The target is a translation elongation factor IF5A C-terminal domain-containing protein from Seriola, possibly a single domain of it: LCSDGIKRNNENELSSFHVIGICDGFLVLMDGKGETREDLKLPDGDLGKDIEKKLASGEEFLVTVIKAIDEEHITLIKSTSFQ

The starting binder is an antibody Fv: VH: DVQLQESGPSLVKPSQTLSLTCSVTGDGSSDLIWSWIRKFPGNRLEYMGYVDFNGGTVYNPSLKSRISITRDTSKNQYYLDLNSVTTEDTATYYCANEFGEYWGQGTLVTVSA VL: DIVLTQSPATLSVTPGNSVSLSCRASQSVQNMVHWYQQKSHESPRLLIKAASMRNSGIPSRFSGSGSGTDFTLSINSVETEDFGMYFCQQDFGDLSTFGGGTKLEIK

Computed backbone of the complex, before any changes:
């Protein structure tokens, strides 16, 4: 089973996280301090498929999360390697 | 609670390398991307590039042959090297976090013979 | 590169009146536009992130709207401390870019 995640605060935010895995349909996200969270569901549709594809290929990438009031959504994927 | 400060020379001769340091202090930042931006005379901002948590970089194509952005994780410092400068590189240089909530104070670098 | 076109280049306003500043992107950037104020001899100050989210500490007279290609920064009842440069930034593409800026000046 997946480990317990760290809860997000309630403020409106725009943040990016390193995507390190999927556990029981939830993303495993890590911030710049190395703290992880598992409370965001893999998005439906093309965005979720792109995330799964990048994880399967071993690509390093970030997702941008927008939090408004009580809701959090994955809004953007950022590639972490341009040469 | 997060503070950024640019440091480095204020005067650089043409053809030399401009080297700047961004020092990040305060409560530890959770940001994964750190950026360099410059402001030219005449109030034009140019995004120069960024370095991410893995040392990966994205550079402005107009600078790609001349720019290097690196990091030292243990010192929480981020570095800009810009090679082969000309007077057109005279600008105020800033570092900032990914979404621009925190900026350094900026450092004016003049490129003059 | 995604080009952001800000208009007008200069906007003269009497304090107390309201203004709107335009930022148009050359292709869709969804809602990933940020707005900054920059006064003389200061670093840019983030006002609005993700098109409409006011940054912490920013007065409620500042608001942002738009999505896709057309974005607006509104300043309701301009105060004397609001004069200066305003920049939009997109953070959707592989490389972030800034608009050319709008100068807000007293008149």
């Amino acid at each position: 089973l997946c480990s317990d995640g760290i809860k997000r605060n309630n403020e409106n935010e725009l943040s990016s996280f390193h995507v390190i895995g999927i556990c029981d349909g939830f993303l495993v996200l890590m911030d710049g301090k190395g703290e992880t969270r598992e409370d965001l569901k893999l998005p439906d549709g093309d965005l979720g498929k792109d995330i799964e594809k990048k994880l399967a290929s071993g690509e390093e990438f970030l997702v941008t999360v927008i939090k408004a009031i009580d809701e959090e959504h994955i809004t953007l994927i950022k590639s972490t390697s341009f040469q | 609670d997060v503070q950024l400060q640019e440091s480095g020379p204020s005067l650089v001769k043409p053809s030399q390398t401009l080297s700047l340091t961004c020092s990040v202090t305060g409560d530890g930042s959770s940001d994964l991307i750190w950026s360099w931006i410059r402001k030219f005379p005449g109030n034009r901002l140019e995004y120069m590039g960024y370095v991410d948590f893995n040392g990966g970089t994205v550079y402005n194509p107009s600078l790609k042959s001349r720019i290097s952005i690196t990091r030292d994780t243990s010192k929480n410092q981020y570095y800009l090297d810009l090679n082969s400068v000309t007077t057109e590189d005279t600008a105020t240089y800033y570092c900032a976090n990914e979404f621009g909530e925190y900026w350094g104070q900026g450092t004016l670098v003049t490129v003059s013979a | 590169d995604i080009v952001l076109t800000q208009s007008p280049a200069t906007l003269s306003v009497t304090p107390g009146n309201s203004v709107s500043l335009s930022c148009r992107a050359s292709q869709s950037v969804q809602n990933m536009v940020h707005w900054y104020q920059q006064k003389s001899h200061e670093s840019p100050r983030l006002l609005i992130k993700a098109a409409s989210m006011r940054n912490s500490g920013i007065p409620s007279r500042f608001s942002g709207s738009g999505s896709g290609t057309d974005f607006t920064l509104s300043i309701n009842s301009v105060e004397t401390e609001d004069f200066g440069m305003y920049f939009c930034q997109q953070d959707f593409g592989d490389l972030s870019t800034f608009g050319g800026g709008t100068k807000l000046e007293i008149k």

The site spans target strand residues L14 to H18, M30, D31, L62, T64, I66 and L76 to K78, plus neighbouring loops. At the start, heavy-chain CDR-H1 lies against target D31 to K33, CDR-H2 against H18 and T80, and CDR-H3 against L14 to S16 and K78. The light chain meets target L14, L76 and K78. Numbering is sequential along each chain and follows no antibody scheme. Nothing is measured in a lab: the structures are predicted, and the model's interface score decides each outcome.

The first variant combines heavy-chain S30N, L32G and G56S with light-chain A50F. Heavy-chain S30 touches target D31 and G32, L32 sits among target F17, H18 and L62, and G56 grazes target T80. Light-chain A50 rests on target L14. The variant scores far below the start. No reliable pose emerges, so any cause is a guess, though removing the leucine side chain could leave a cavity.

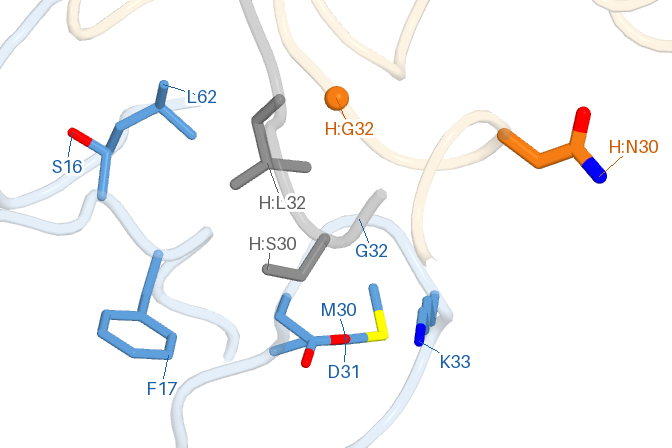
Heavy-chain L32G and S30N are overlaid on the earlier pose near target F17, D31, G32 and L62, with old side chains gray, new ones orange and target residues blue. Dashes in these pictures mark polar contacts in a single prediction; the discussion ignores those that don't recur across predictions.

Next come heavy-chain S30G, Y50W, F53A and N54M. S30 has a backbone hydrogen bond with target G32, F53 covers target H18, L62 and T80, and Y50 and N54 just reach target S79 and E60, respectively. This set is superior by the score and becomes the running best. G30 keeps the backbone bond, W50 takes over target L62 and T80, A53 meets target G32, and M54 lies on target H18 and M30. Heavy-chain T57 also gains hydrogen bonds to the backbone of target S81. Nonpolar contact seems better spread across CDR-H2, although no single substitution can be credited.

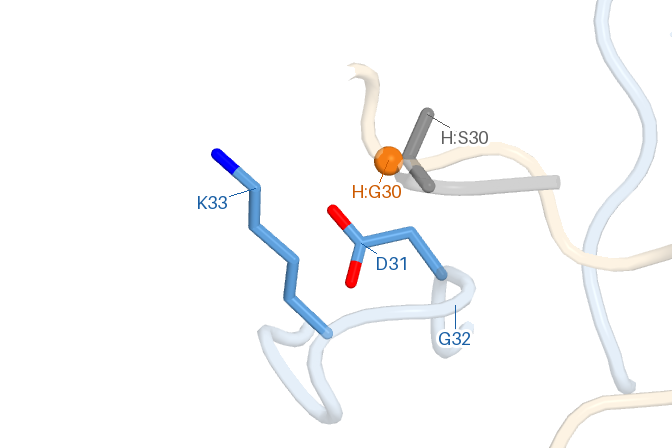
Heavy-chain S30G is shown beside target D31, G32 and K33.

Heavy-chain S29W and L32H replace a serine that skims target K33 and a leucine lying against target S16, F17, H18 and L62. The pair scores below the running best. W29 finds no lasting partner, while H32 hydrogen-bonds to target H18 and the backbone of target M30 to G32. Those bonds may not repay the cost of burying a polar ring.

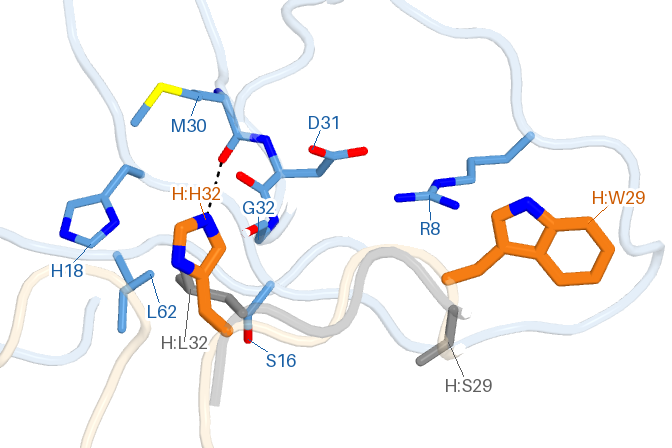
Heavy-chain L32H and S29W appear with target H18, M30, D31 and G32.

Heavy-chain G30V, G55R and F99W follow. G30 bonds to target G32, G55 brushes target S81 and F82, and F99 nestles against target L14, S15 and T64. By the score, the result is inferior. V30 adds contact with target D31 and K33, R55 holds nothing steadily, and W99 keeps the old partners while bonding to the target L14 backbone. The contacts do not explain the drop.

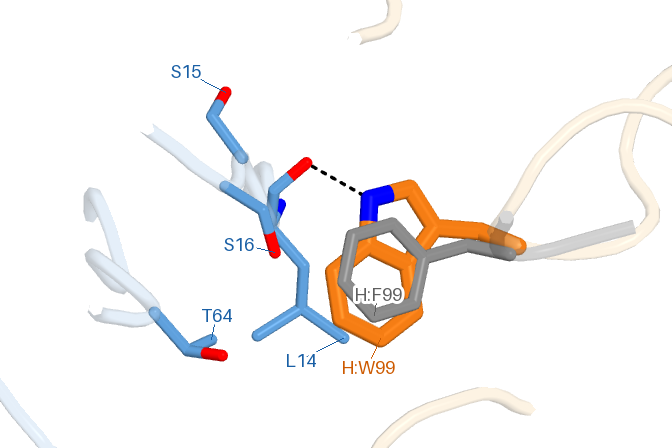
Heavy-chain F99W is drawn with target L14, S15, S16 and T64.

Heavy-chain F99I alone changes that same ring on target L14, S15 and T64. It scores below the running best. Isoleucine retains only L14, suggesting that a hydrophobic side chain here also needs the reach and flat face of phenylalanine.

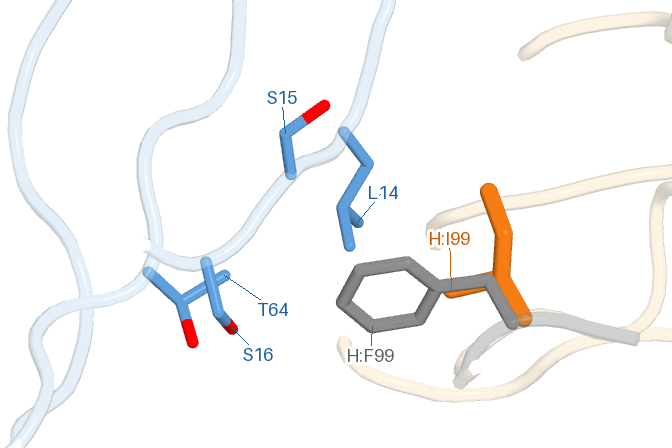
Heavy-chain F99I is seen near target L14, S15 and T64.

Heavy-chain L32V is paired with light-chain D94S. The leucine contacts target S16, F17, H18 and L62, and the aspartate lies at the fringe of target K78 and S79. The variant scores above the running best and replaces it. Heavy-chain V32 trades target F17 for D31, and light-chain S94 hydrogen-bonds to the target S79 backbone. The compact nonpolar side chain, the new bond or both could be responsible.

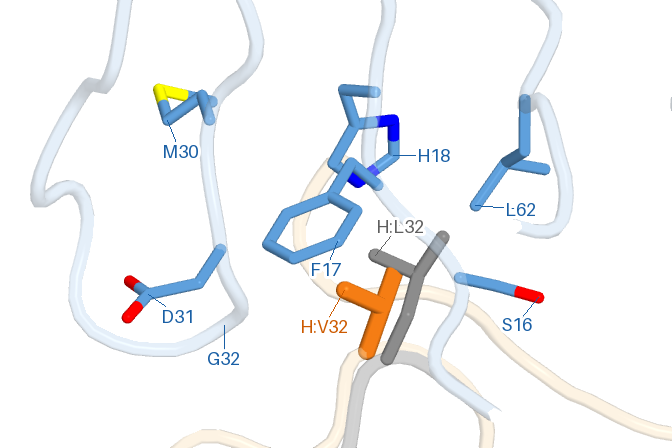
Heavy-chain L32V is shown among target S16, F17, H18, D31 and L62.

The next variant carries heavy-chain V32T and E98F with light-chain A50T and D91Y. Heavy-chain V32 sits by target H18 and L62, and E98 hydrogen-bonds to target S16. Both acids form salt bridges with target K78, while light-chain A50 grazes target L14 and I66. The combination is far inferior by the score. The Fv docks differently, with heavy-chain F98 on target I20 and M30. Swapping both acids for bulky rings plausibly unseats the original pose, but the threonines may contribute.

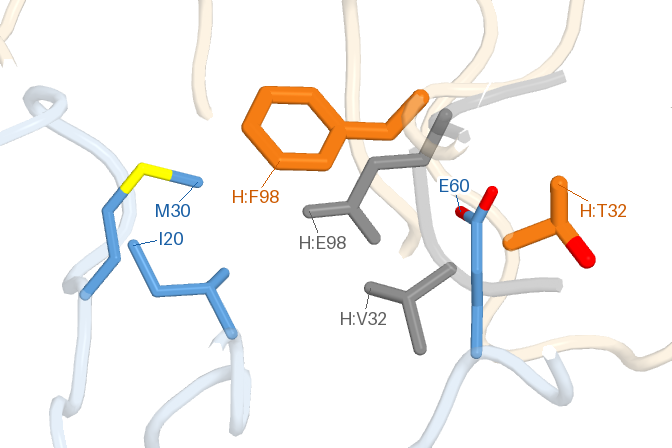
Heavy-chain V32T and E98F appear near target I20, M30 and E60, with the earlier binder overlaid on this variant's pose.

Heavy-chain G56R alters a glycine that only skirts target E60 and T80. This scores below the running best. The arginine forms a salt bridge with target E60 and a hydrogen bond to target H18, yet heavy-chain T57 loses its backbone pairing with target S81. Glycine may permit a loop shape worth more than the added charge pair.

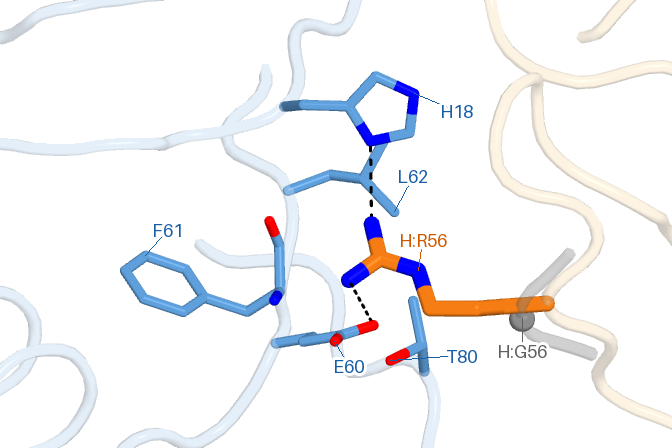
Heavy-chain G56R is drawn beside target H18, E60 and T80.

Heavy-chain E98Q and F99K change the acid linked to target S16 and K78 and the ring on target L14, S15 and T64. Together they score far below the running best. Q98 keeps the hydrogen bond but loses the salt bridge. K99 pairs with target E13 and still touches L14, but leaves S15 and T64. The new salt bridge apparently cannot offset these losses.

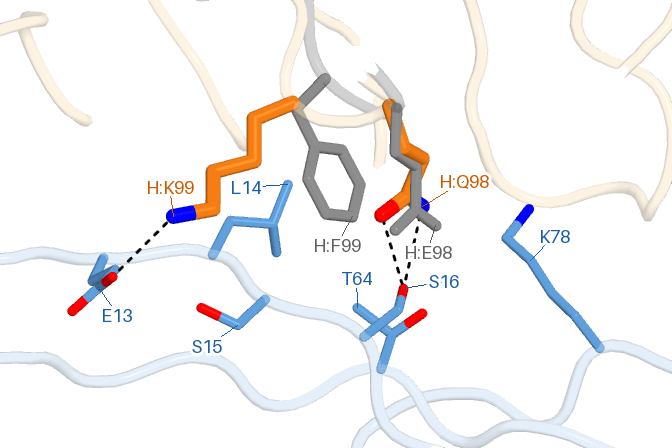
Heavy-chain F99K and E98Q are shown with target E13, L14, S16, T64 and K78.

Heavy-chain D52Y and V58Y replace an aspartate on target H18, close to the like-charged target E60, and a valine on target T80. The score rates this variant inferior. Y52 hydrogen-bonds to target H18, but heavy-chain V32 and M54 lose that histidine, and Y58 makes only glancing contact. Crowding around target H18 probably outweighs any relief of repulsion.

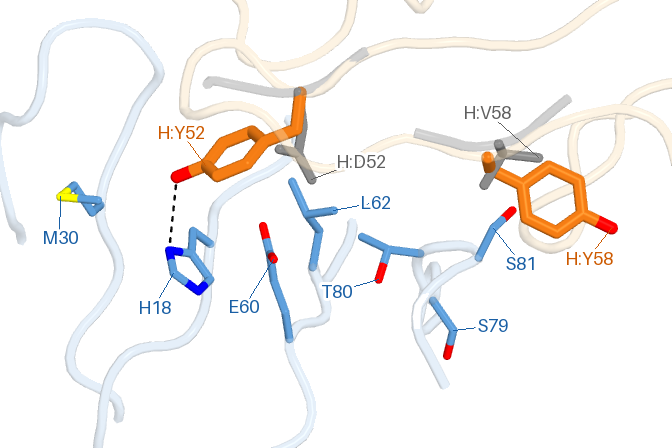
Heavy-chain D52Y and V58Y appear alongside target H18, E60, L62 and T80.

Heavy-chain D31Q, I33L and E98N come next. The aspartate brushes target G32, the isoleucine leans on target L62, and the glutamate engages target S16 and K78. The trio scores below the running best. Q31 and L33 behave like their predecessors, whereas N98 keeps only the bond to target S16. The missing salt bridge is the likeliest cause.

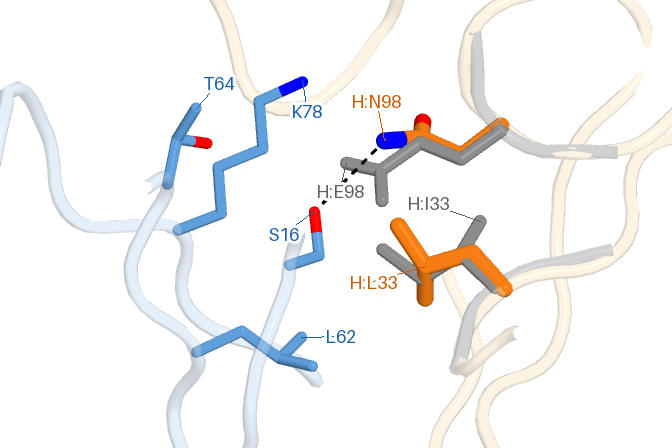
Heavy-chain E98N and I33L are seen with target S16, L62 and K78.

Another variant has heavy-chain D31L, T57V and F99S. The old residues respectively skim target G32, bond through the backbone to target S81, and cover target L14, S15 and T64. It is inferior by the score. L31 remains peripheral, V57 preserves the backbone pairing and touches target Q83, and S99 scarcely reaches target L14. Loss of the ring is the probable cost, as with F99I.

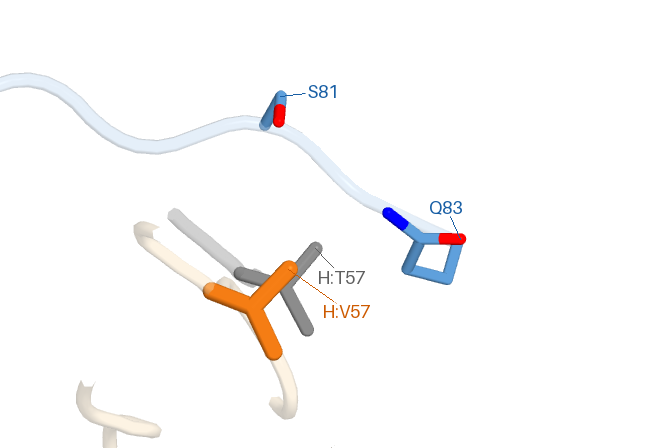
Heavy-chain T57V is drawn next to target S81 and Q83.

Heavy-chain D31R and V58A are combined with light-chain Q30G. The valine rests on target T80, while the aspartate and glutamine only graze target G32 and T75, respectively. Scoring above the running best, this variant is carried forward. None of the new residues makes firm contact in this model, though heavy-chain W50 gains target S79. Alanine might give the tryptophan room, but the contacts explain little.

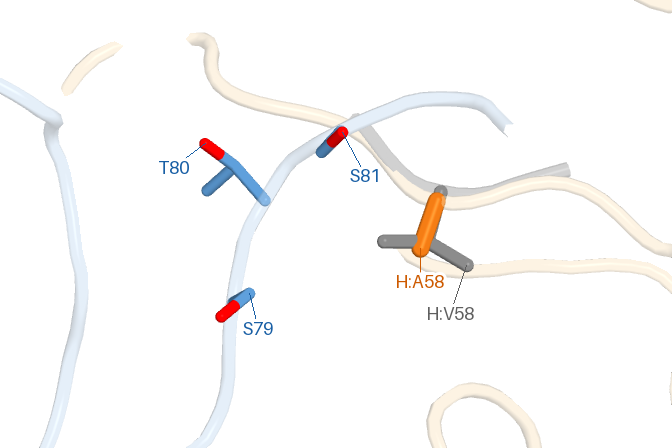
Heavy-chain V58A is shown by target S79, T80 and S81.

Heavy-chain G28S and W50Y alter a glycine whose backbone bonds to target K33 and a tryptophan spanning target L62, S79 and T80. The pair is inferior by the score. S28 keeps its bond, but Y50 holds only target T80. The broader indole ring likely bridges this surface better.

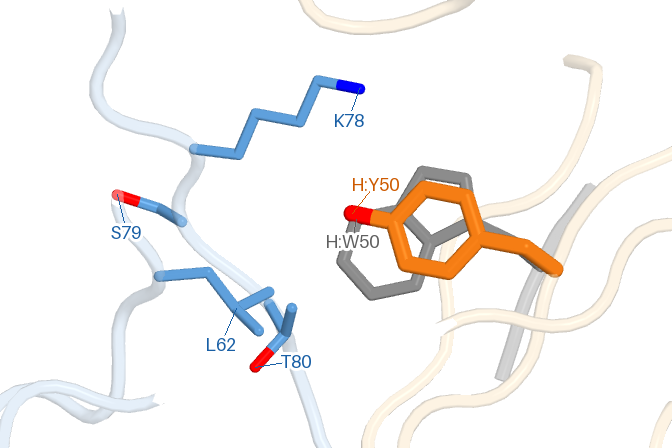
Heavy-chain W50Y appears with target L62, K78, S79 and T80.

Light-chain D91L, on its own, replaces an aspartate that forms a salt bridge with target K78. It is superior by the score and becomes the running best. The leucine merely brushes target L76, but light-chain F92 regains that residue and heavy-chain W50 now lies against target K78. With heavy-chain E98 already pairing with the lysine, a second acid may cost more to shield from water than it returns.

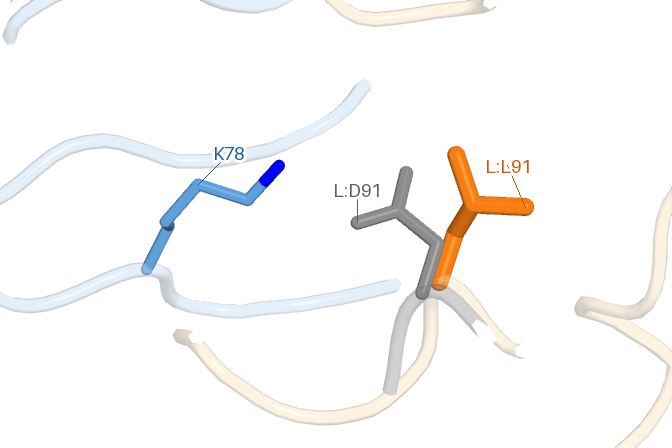
Light-chain D91L is drawn beside target K78.

Light-chain N31V changes an asparagine in faint contact with target I66. The variant scores about level with the running best, which is retained. Valine touches the same residue just as lightly, so this edge position seems to matter little.

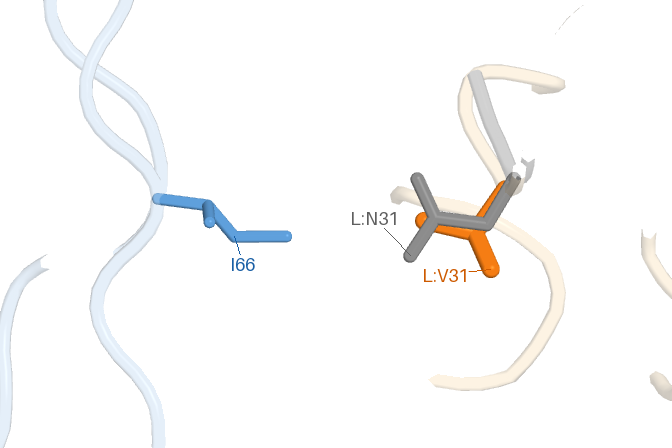
Light-chain N31V is seen near target I66.

Heavy-chain G28S, G30S and M54R are joined by light-chain L91D. The glycines bond through their backbones to target K33 and G32, the methionine lies across target H18, M30 and E60, and the leucine skims target L76. This variant scores far below the running best. Heavy-chain S28 loses its bond, S30 adds contact with target D31 and K33, and R54 hydrogen-bonds to target H18. Light-chain D91 restores its salt bridge, while heavy-chain W50 leaves target K78 and heavy-chain S29 and R31 lose the bonds to target N12 that they make in the running best. Undoing D91L probably explains part of the fall, and a shifted CDR-H1 may add to it.

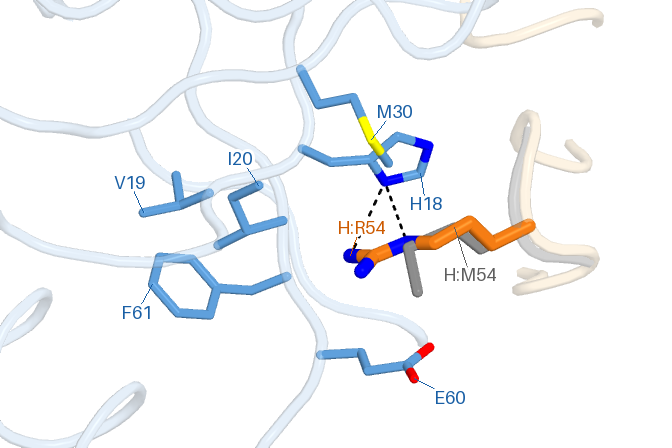
Heavy-chain M54R is shown with target H18, I20, M30 and E60.

The best design overall scores far above the start. It carries heavy-chain S30G, D31R, L32V, Y50W, F53A, N54M and V58A, with light-chain Q30G, D91L and D94S.

Its sequence is: VH: DVQLQESGPSLVKPSQTLSLTCSVTGDGSGRVIWSWIRKFPGNRLEYMGWVDAMGGTAYNPSLKSRISITRDTSKNQYYLDLNSVTTEDTATYYCANEFGEYWGQGTLVTVSA VL: DIVLTQSPATLSVTPGNSVSLSCRASQSVGNMVHWYQQKSHESPRLLIKAASMRNSGIPSRFSGSGSGTDFTLSINSVETEDFGMYFCQQLFGSLSTFGGGTKLEIK

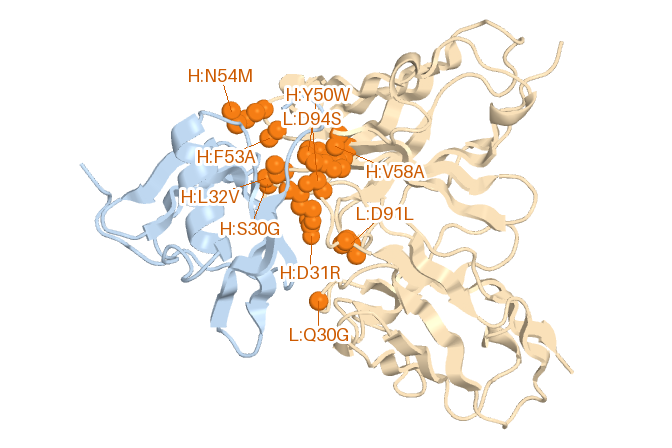
The whole final complex has the target in pale blue, the binder in pale orange and the side chains that differ from the start as orange spheres.

Against this target, the predictions favor a core of heavy-chain F99, whose ring covers target L14, S15 and T64, and heavy-chain E98, whose acid links target S16 and K78. One acid at that lysine appears sufficient, since leucine is preferred to aspartate at light-chain 91. Around this core they favor a broad aromatic at heavy-chain 50 over target L62 and T80, and nonpolar side chains around target H18, compact at heavy-chain 32 and flexible at 54. Small residues at heavy-chain 30, 53, 56 and 58 accompany backbone bonds to target G32 and S81, and a serine at light-chain 94 reaches target S79. Of these preferences, only those at heavy-chain 56 and 99 and light-chain 91 rest on single substitutions; the rest are inferred from combinations.

The predictions disfavor replacing heavy-chain F99, neutralizing heavy-chain E98, putting glycine or a polar residue at heavy-chain 32, and placing arginine at heavy-chain 54 to 56. An extra hydrogen bond or salt bridge is no guarantee of stronger predicted binding, especially when it displaces existing packing or backbone pairing.